The starting design is an 82-residue minibinder that lays two helices against a bacterial stress-response A/B barrel domain-containing protein. All structures and outcomes here are computed rather than measured, with each effect on binding judged from the modelled interface.

Target sequence: MKTIILALLMTTLSSFANGELRHLVFFKFNDAATPEKIAIVEKAFAELPSKIDTVTGFEWGTNVSQEQKDKGFTHAFQLSFKDQAGLDAYLPHPAHKAFVTKLDGIIDDVFVFDYIAQ

Starting design: SKEAVDREMLRIAKQMIKIRARMRQLEARIRYAAKKIGQGKDEKYYKRVYKAAHREFDRLLARYKIGKARYIILFIIDLALP

Folding the sequences together gives this model.
């Protein structure tokens, strides 16, 4: 019985017992993206944390890398969530869908990288 | 004594089993509340449910980690007792 209990206690409880989830989004804009349209995207993205209650952290910036390895991506946005359920609520949320429409016609590429913080 | 170690190990085991069960209930509640938030339904209500469930989950997880560590220590001690 003691060994069976020890084995049970050593098993993983839940993915919720792990670190927070980081959702990293990188944008490469096309030639149709004017500075004014890019500013609209920046502002709208920064407003999402106040509209979607599962977001626990938000930070963004523009590329200052000098290594010539950025592949033309100019913008990085980092969102944090307590877990996968938070991200799963964010993606279909009406406010997120409305934000996505602001990318129409001005995005060359999007790179997304999700990880569990260690 | 071996009897005292056995008694404490049993107490911790019962507590840990209850904590695991409660944490699984909270996980289900979190997933459901998050789903409702993602659909844009009753967001003020489900925001409260989501946050409250996470607070309790985190508190229980901290207790679970402590109890697990103590059980392991007692398990090792018990192996050394006659």
């Amino acid at each position: 019985m003691k060994t069976i209990i020890l084995a049970l206690l050593m098993t993983t409880l839940s993915s919720f017992a792990n670190g927070e989830l980081r959702h990293l989004v990188f944008f490469k804009f096309n030639d149709a993206a004017t500075p004014e349209k890019i500013a609209i995207v920046e502002k709208a993205f920064a407003e999402l944390p106040s509209k979607i209650d599962t977001v626990t952290g938000f930070e963004w910036g523009t590329n200052v890398s000098q290594e010539q390895k950025d592949k033309g991506f100019t913008h990085a946005f980092q969102l944090s969530f307590k877990d996968q359920a938070g991200l799963d609520a964010y993606l279909p949320h009406p406010a997120h869908k409305a934000f996505v429409t602001k990318l129409d016609g001005i995005i060359d590429d999007v790179f997304v990288f999700d990880y569990i913080a260690q | 004594s071996k009897e005292a170690v056995d008694r404490e190990m049993l107490r911790i085991a019962k507590q840990m089993i209850k904590i695991r069960a409660r944490m699984r209930q909270l996980e289900a509640r979190i997933r459901y509340a998050a789903k409702k938030i993602g659909q844009g339904k009753d967001e003020k209500y489900y925001k409260r449910v989501y946050k409250a469930a996470h607070r309790e989950f985190d508190r229980l997880l901290a207790r679970y980690k402590i109890g697990k560590a103590r059980y392991i220590i007692l398990f090792i001690i018990d192996l050394a007792l006659p």

Much of the binder follows the target's largely hydrophobic N-terminal helix. Binder D6 and D78 form salt bridges with target K2, while binder M16, Y64, K68, Y71 and F75 cover a strip that includes target I5, L6, L9, M10 and L13. Binder E27, I30, R31 and F57 gather around target F16. Beyond lies a more polar patch, where binder E43, K47, H54 and D58 meet target H93, D53, D83 and K82, respectively. Each round makes a substitution in the best design so far and is compared with that design. Only improvements are carried forward.

Round 1. Predicted effect of I30L on binding: probable impairment, and a large one. I30, in the binder's first helix, rests against target F16. With leucine, the model cannot place the binder reliably, so there are no new contacts to read. The two side chains have the same size but branch differently, which suggests that shape matters here, either to the interface or to the binder's own packing.

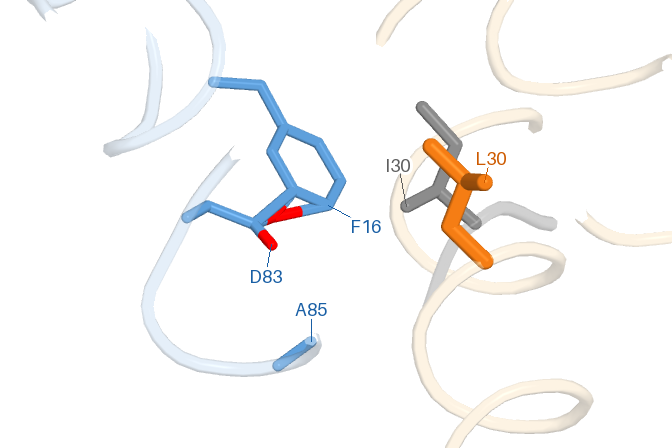
I30L beside target F16, D83 and A85, with the old side chain in gray, the new one in orange and target residues in blue. Each close-up shows one of several predicted models, with close polar atoms joined by dashes; a bond that most other predictions lack is treated as absent in the text.

Round 2. Note: H54N is expected to leave the strength of the complex about unchanged. H54, in the binder's second helix, lies against target K82 and hydrogen-bonds to target D83. Asparagine keeps the K82 contact without that bond, and binder R31 and I37 lose touch with target F16 and T54, respectively. The histidine's hydrogen bond appears dispensable in this setting.

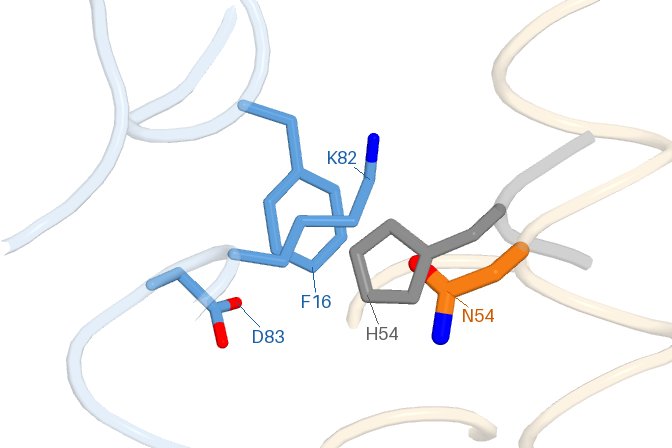
H54N with target F16, K82 and D83.

Round 3. Once R20A is introduced, the design becomes a tighter binder in the prediction. R20, in the first helix, touches target L8 and L13 and hydrogen-bonds to T11 and the L8 backbone. Alanine gives these up and meets target F16 instead. Its neighbours also change partners: binder M23 moves from target L13 to F16, and binder R24 gains contact with F16 and a hydrogen bond to target S15. Binder A13 leaves target I5, and binder E27 loses its bond to target S14. Removing the long side chain plausibly lets the helix settle around the target's aromatic ring. R20A is carried forward.

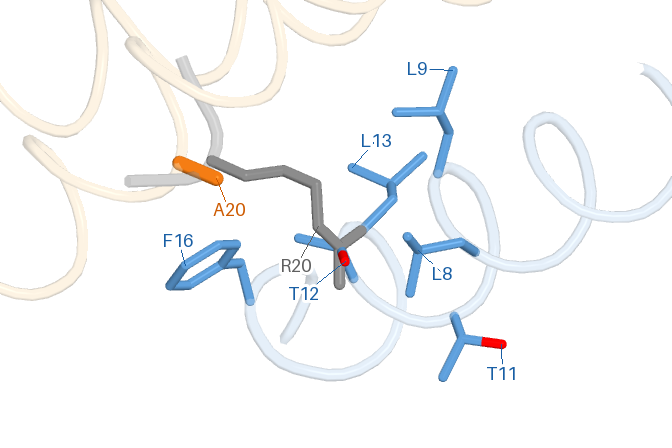
R20A among target L8, L9, T11, T12, L13 and F16.

Round 4. With R24Y, the binder's modelled hold on the target loosens. Like arginine, tyrosine at this first-helix position hydrogen-bonds to target S15 and leans on F16. Binder A20 loses its contact with target F16, while binder Y71 gains a hydrogen bond to the backbone of target K2. These small changes do not clearly explain the decline.

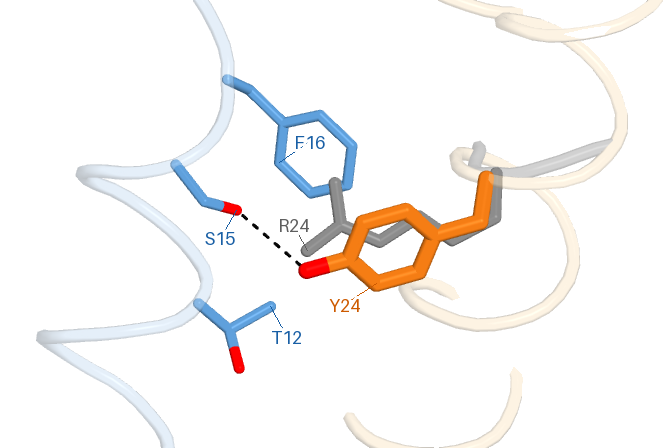
R24Y next to target T12, S15 and F16.

Round 5. Predicted effect of K68L on binding: probable improvement. In the best design so far, K68 of the second helix lies across target M10 and L13, whereas leucine touches only M10. The gain may come from taking a charge off a hydrophobic surface, since a lysine pays a price when it is shielded from water. K68L is kept alongside R20A.

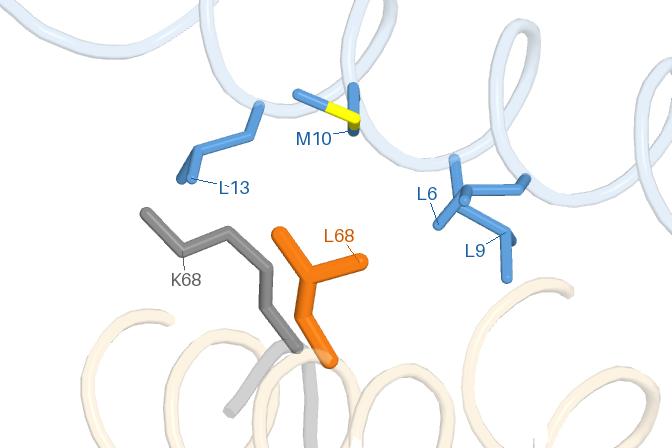
K68L facing target L6, L9, M10 and L13.

Round 6. Note: K47S is expected to strengthen the complex with the target. K47, in the second helix, forms a salt bridge with target D53. Serine stays in contact with that loop residue and hydrogen-bonds to it. A short donor may satisfy the carboxylate without the cost of ordering a long, flexible lysine. K47S joins R20A and K68L in the best design so far.

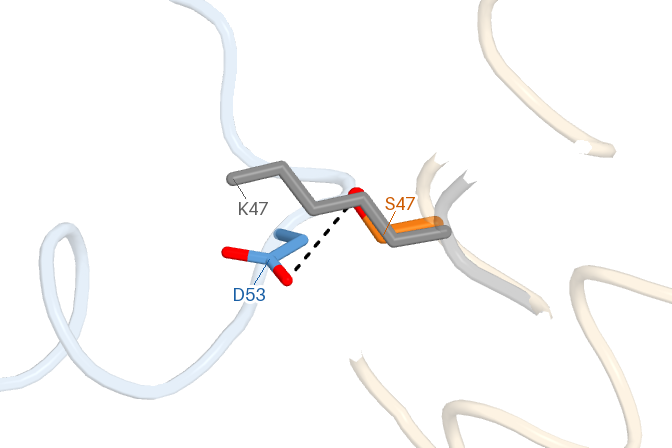
K47S beside target D53.

Round 7. Once D58L is introduced, the design is predicted to become a much weaker binder. D58, in the second helix, pairs with the positive charge of target K82, and leucine finds no lasting partner on the target. Binder Y50 and H54 also lose their hydrogen bonds to target D83. New contacts, from binder I30 to target K82 and a salt bridge from binder K51 to target D53, do not compensate. The acid probably helps hold this polar patch in register.

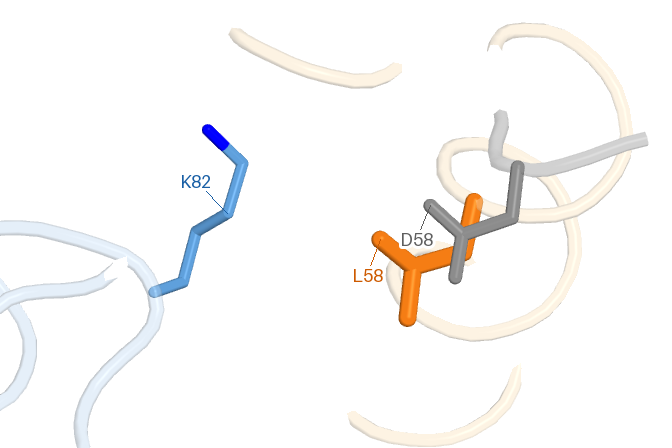
D58L with target K82.

Round 8. With Y64F, the computed hold on the target is essentially unchanged. Removing the hydroxyl from this second-helix residue removes a hydrogen bond to the backbone of target L9, but the ring still covers target L9, T12 and L13. The ring seems to supply most of what this position contributes.

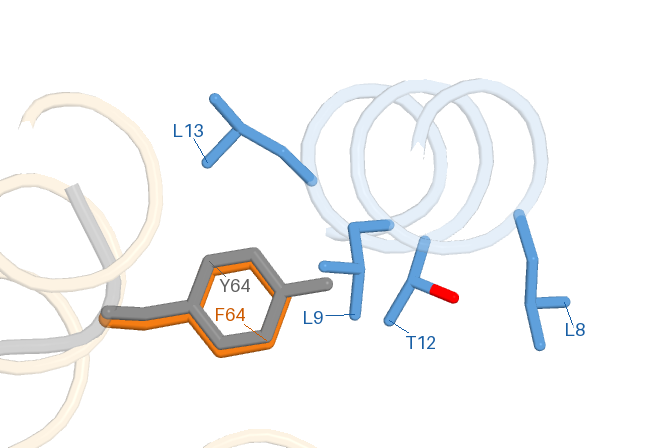
Y64F alongside target L8, L9, T12 and L13.

Round 9. Predicted effect of Y71F on binding: probable wash. Farther along the second helix, either ring sits against target I5, L6 and L9. These aliphatic side chains offer a hydroxyl no partner, which may be why it is not missed.

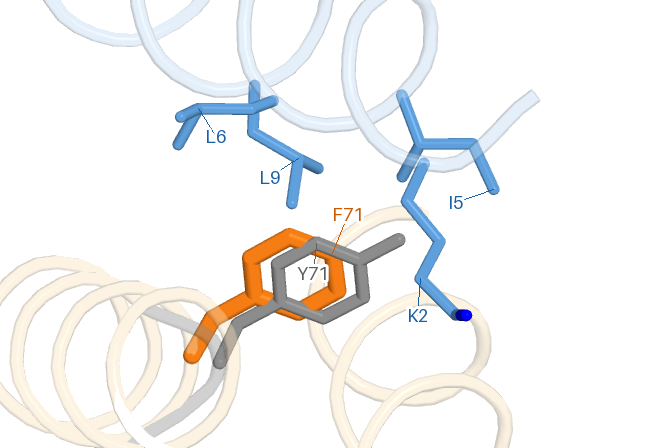
Y71F near target K2, I5, L6 and L9.

Round 10. Note: L61M is expected to leave the complex about as stable as before. L61, in the second helix, only grazes target L13, while the longer methionine makes fuller contact with L13 and reaches target F16. The added hydrophobic contact brings no evident benefit.

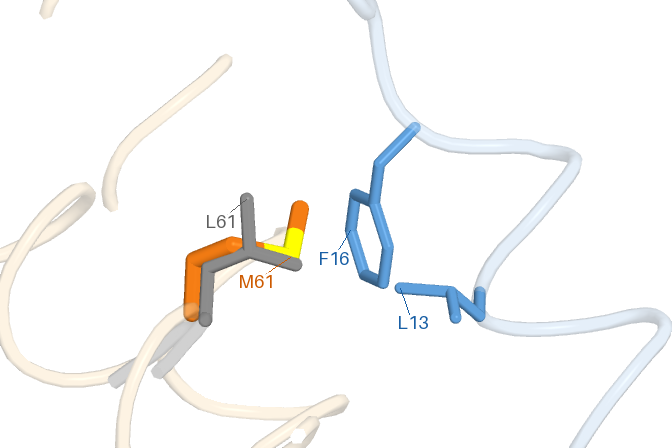
L61M with target L13 and F16.

Round 11. Once G38L is introduced, predicted binding becomes far weaker. G38, toward the end of the first helix, skims target A89, P92, H93 and P94. Leucine presses against P92, but binder E43 loses its hydrogen bond and packing with target H93, and binder I37 leaves target T54. Binder K51 gains a salt bridge to target D53. The likely reading is that a bulky side chain props open a spot where glycine allows a close approach.

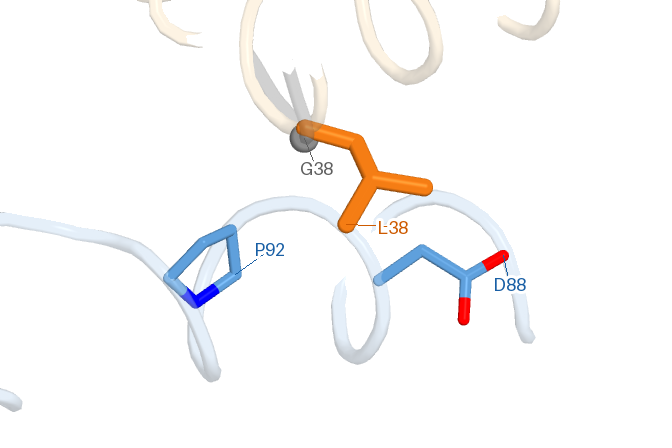
G38L near target D88 and P92, with the old binder laid onto the new pose.

Round 12. With D58E, the binder's predicted grip stays much the same. Glutamate is longer by a methylene and preserves the salt bridge to target K82. Set beside D58L, this suggests that the position needs a negative charge and has some latitude in reach.

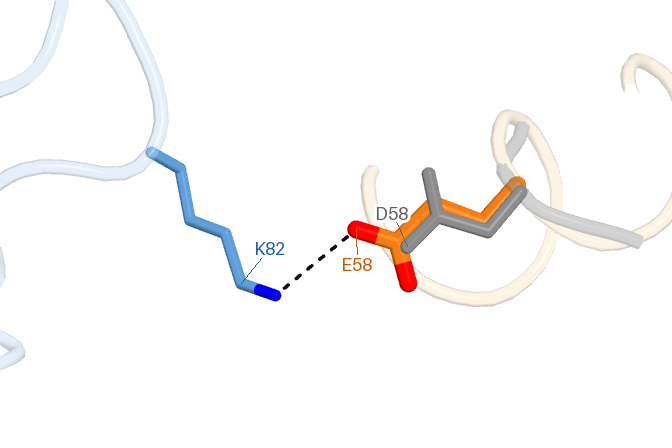
D58E beside target K82.

Round 13. Computed effect of D6S on binding: probable wash. Early in the first helix, serine replaces the aspartate's packing and salt bridge at target K2 with a hydrogen bond, and binder Y71 gains a bond to the K2 backbone. A neutral polar group appears sufficient, perhaps because binder D78 still supplies a countercharge.

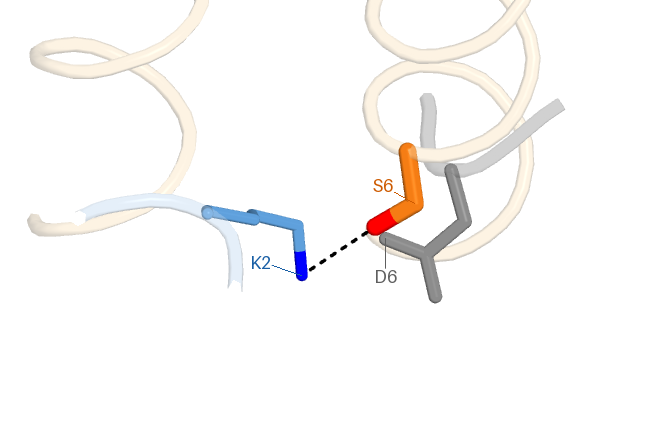
D6S with target K2.

Round 14. Note: D78I is expected to make little difference to the strength of the complex. Near the end of the second helix, isoleucine still touches target K2 but cannot form the aspartate's salt bridge. Either acid around K2 thus seems replaceable while the other remains, unlike the acid facing target K82.

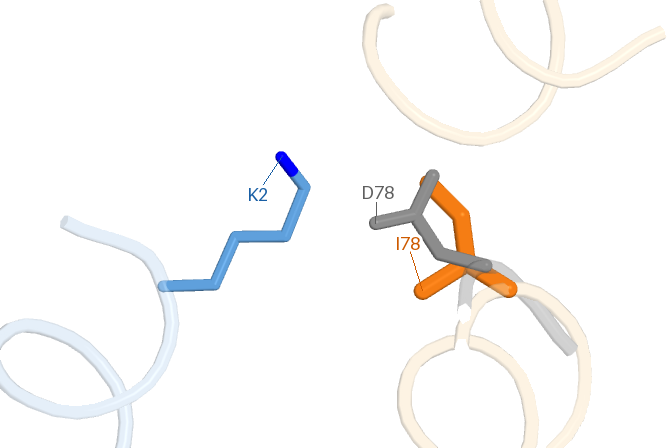
D78I next to target K2.

Round 15. Once K51Q is introduced, the design is modelled as neither a tighter nor a weaker binder. Lysine and glutamine at this second-helix position both merely brush target D53, so there is probably little interaction to lose by removing the charge.

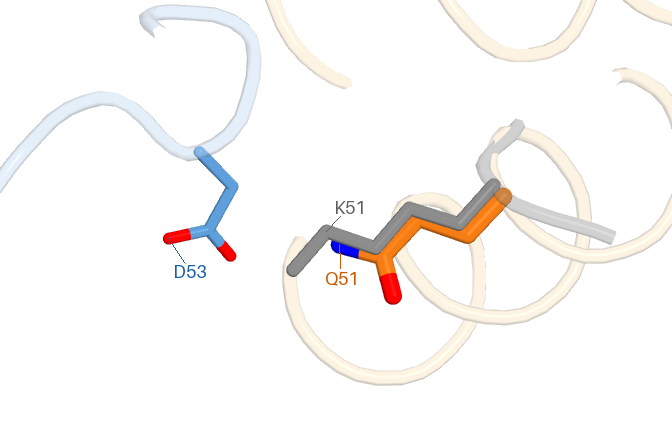
Binder K51Q near target D53.

Round 16. With Y71W, the expected hold on the target is about the same. The larger ring keeps contact with target I5, L6 and L9 and extends to K2. Binder L68 gains target L9, but binder F75 comes away from target T3 and L6. The gains and losses may simply cancel.

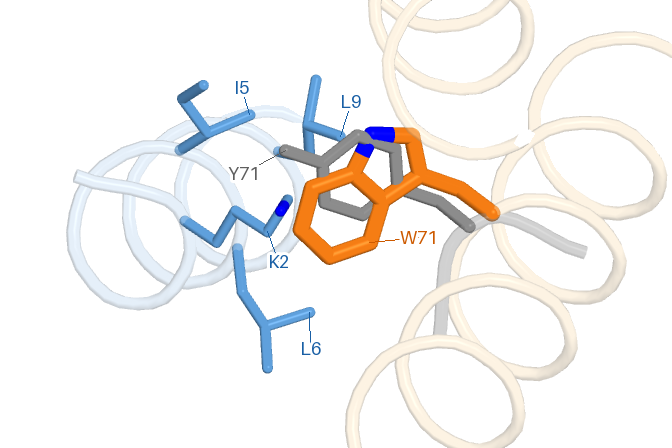
Y71W among target K2, I5, L6 and L9.

Round 17. Predicted effect of E43W on binding: probable impairment. E43, early in the second helix, lies against target H93 and hydrogen-bonds to it. Tryptophan loses both interactions and makes only a glancing contact with target D53. As with G38L, the decline accompanies the loss of H93, suggesting that a polar partner for this histidine is useful.

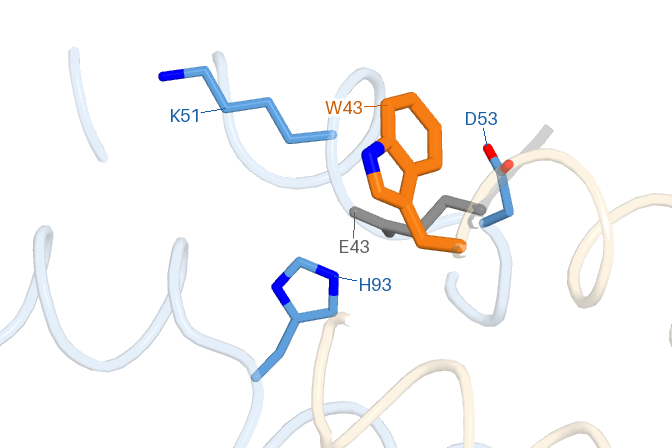
E43W with target K51, D53 and H93.

Round 18. Note: R24L is expected to leave the complex roughly as strong as it is. Leucine stays against target F16 without the hydrogen bond to S15. Binder L61 gains target A17, and binder L68 gains target L9 and L13, while binder A20 leaves F16 and binder Y50 loses its bond to target D83. Neither the arginine's charge nor its bond looks essential. Because the A20 contact also disappears here, its loss alone is unlikely to explain R24Y, whose rigid ring may just fit less well.

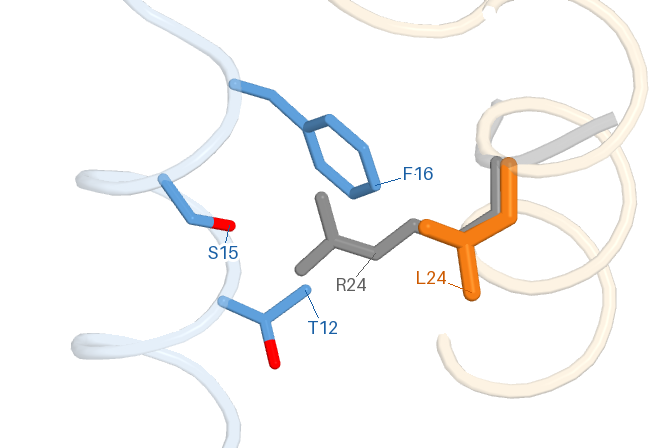
R24L beside target T12, S15 and F16.

Round 19. Once L68I is introduced, computed binding is neither tighter nor weaker. Leucine touches target M10, and isoleucine spreads to L9 and L13 as well, while binder F75 loses target T3 and L6. The similar showing of the two isomers fits the idea that this position mainly benefits from an uncharged, aliphatic side chain.

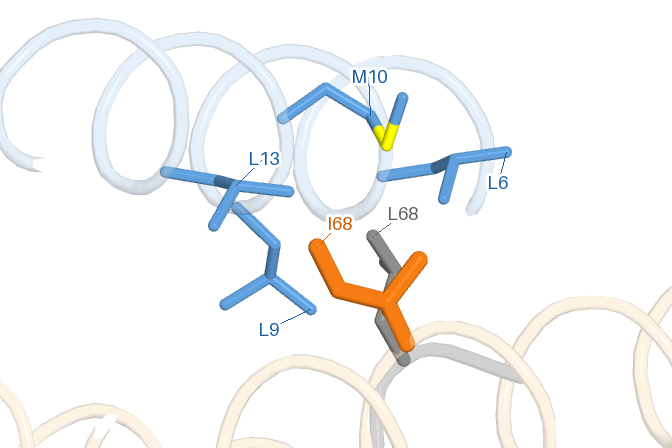
L68I facing target L6, L9, M10 and L13.

The best design of the series is R20A/K47S/K68L. It is predicted to bind far better than the starting design, and its interface is modelled with confidence.

Final design: SKEAVDREMLRIAKQMIKIAARMRQLEARIRYAAKKIGQGKDEKYYSRVYKAAHREFDRLLARYKIGLARYIILFIIDLALP

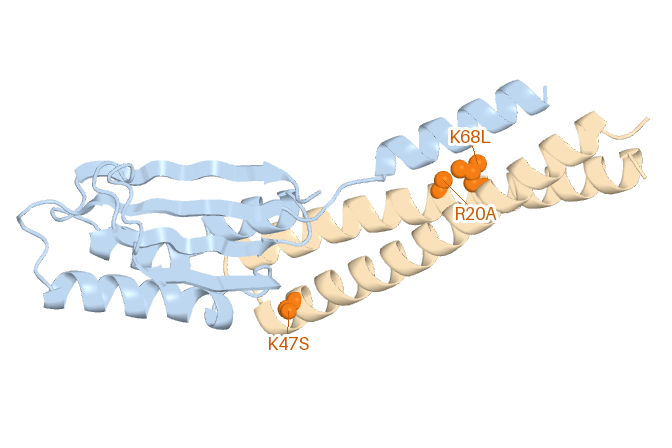
The whole final complex, with the target in pale blue, the binder in pale orange and the side chains of R20A/K47S/K68L as orange spheres.

Along the target's N-terminal helix, the predictions favor a nonpolar binder face. Leucine or isoleucine suits binder position 68, opposite target M10, better than lysine does. Aromatic rings at binder 64 and 71 cover the strip from target I5 to L13 and need no hydroxyl. Around target F16, the predictions favor a small alanine at binder 20, isoleucine at 30, and arginine or leucine at 24. At the polar patch, they favor aspartate or glutamate at binder 58 for target K82, serine at 47 for target D53, glutamate at 43 for target H93, and glycine at 38, close to target P92.

Binder positions 6, 51, 54, 61 and 78 each tolerate the substitution tried, so a salt bridge or added contact is not automatically an advantage. The predictions weigh most heavily against leucine at binder 30, 38 or 58, where shape, clearance and charge, respectively, seem to matter. They also disfavor the bulky rings of tyrosine at 24 and tryptophan at 43.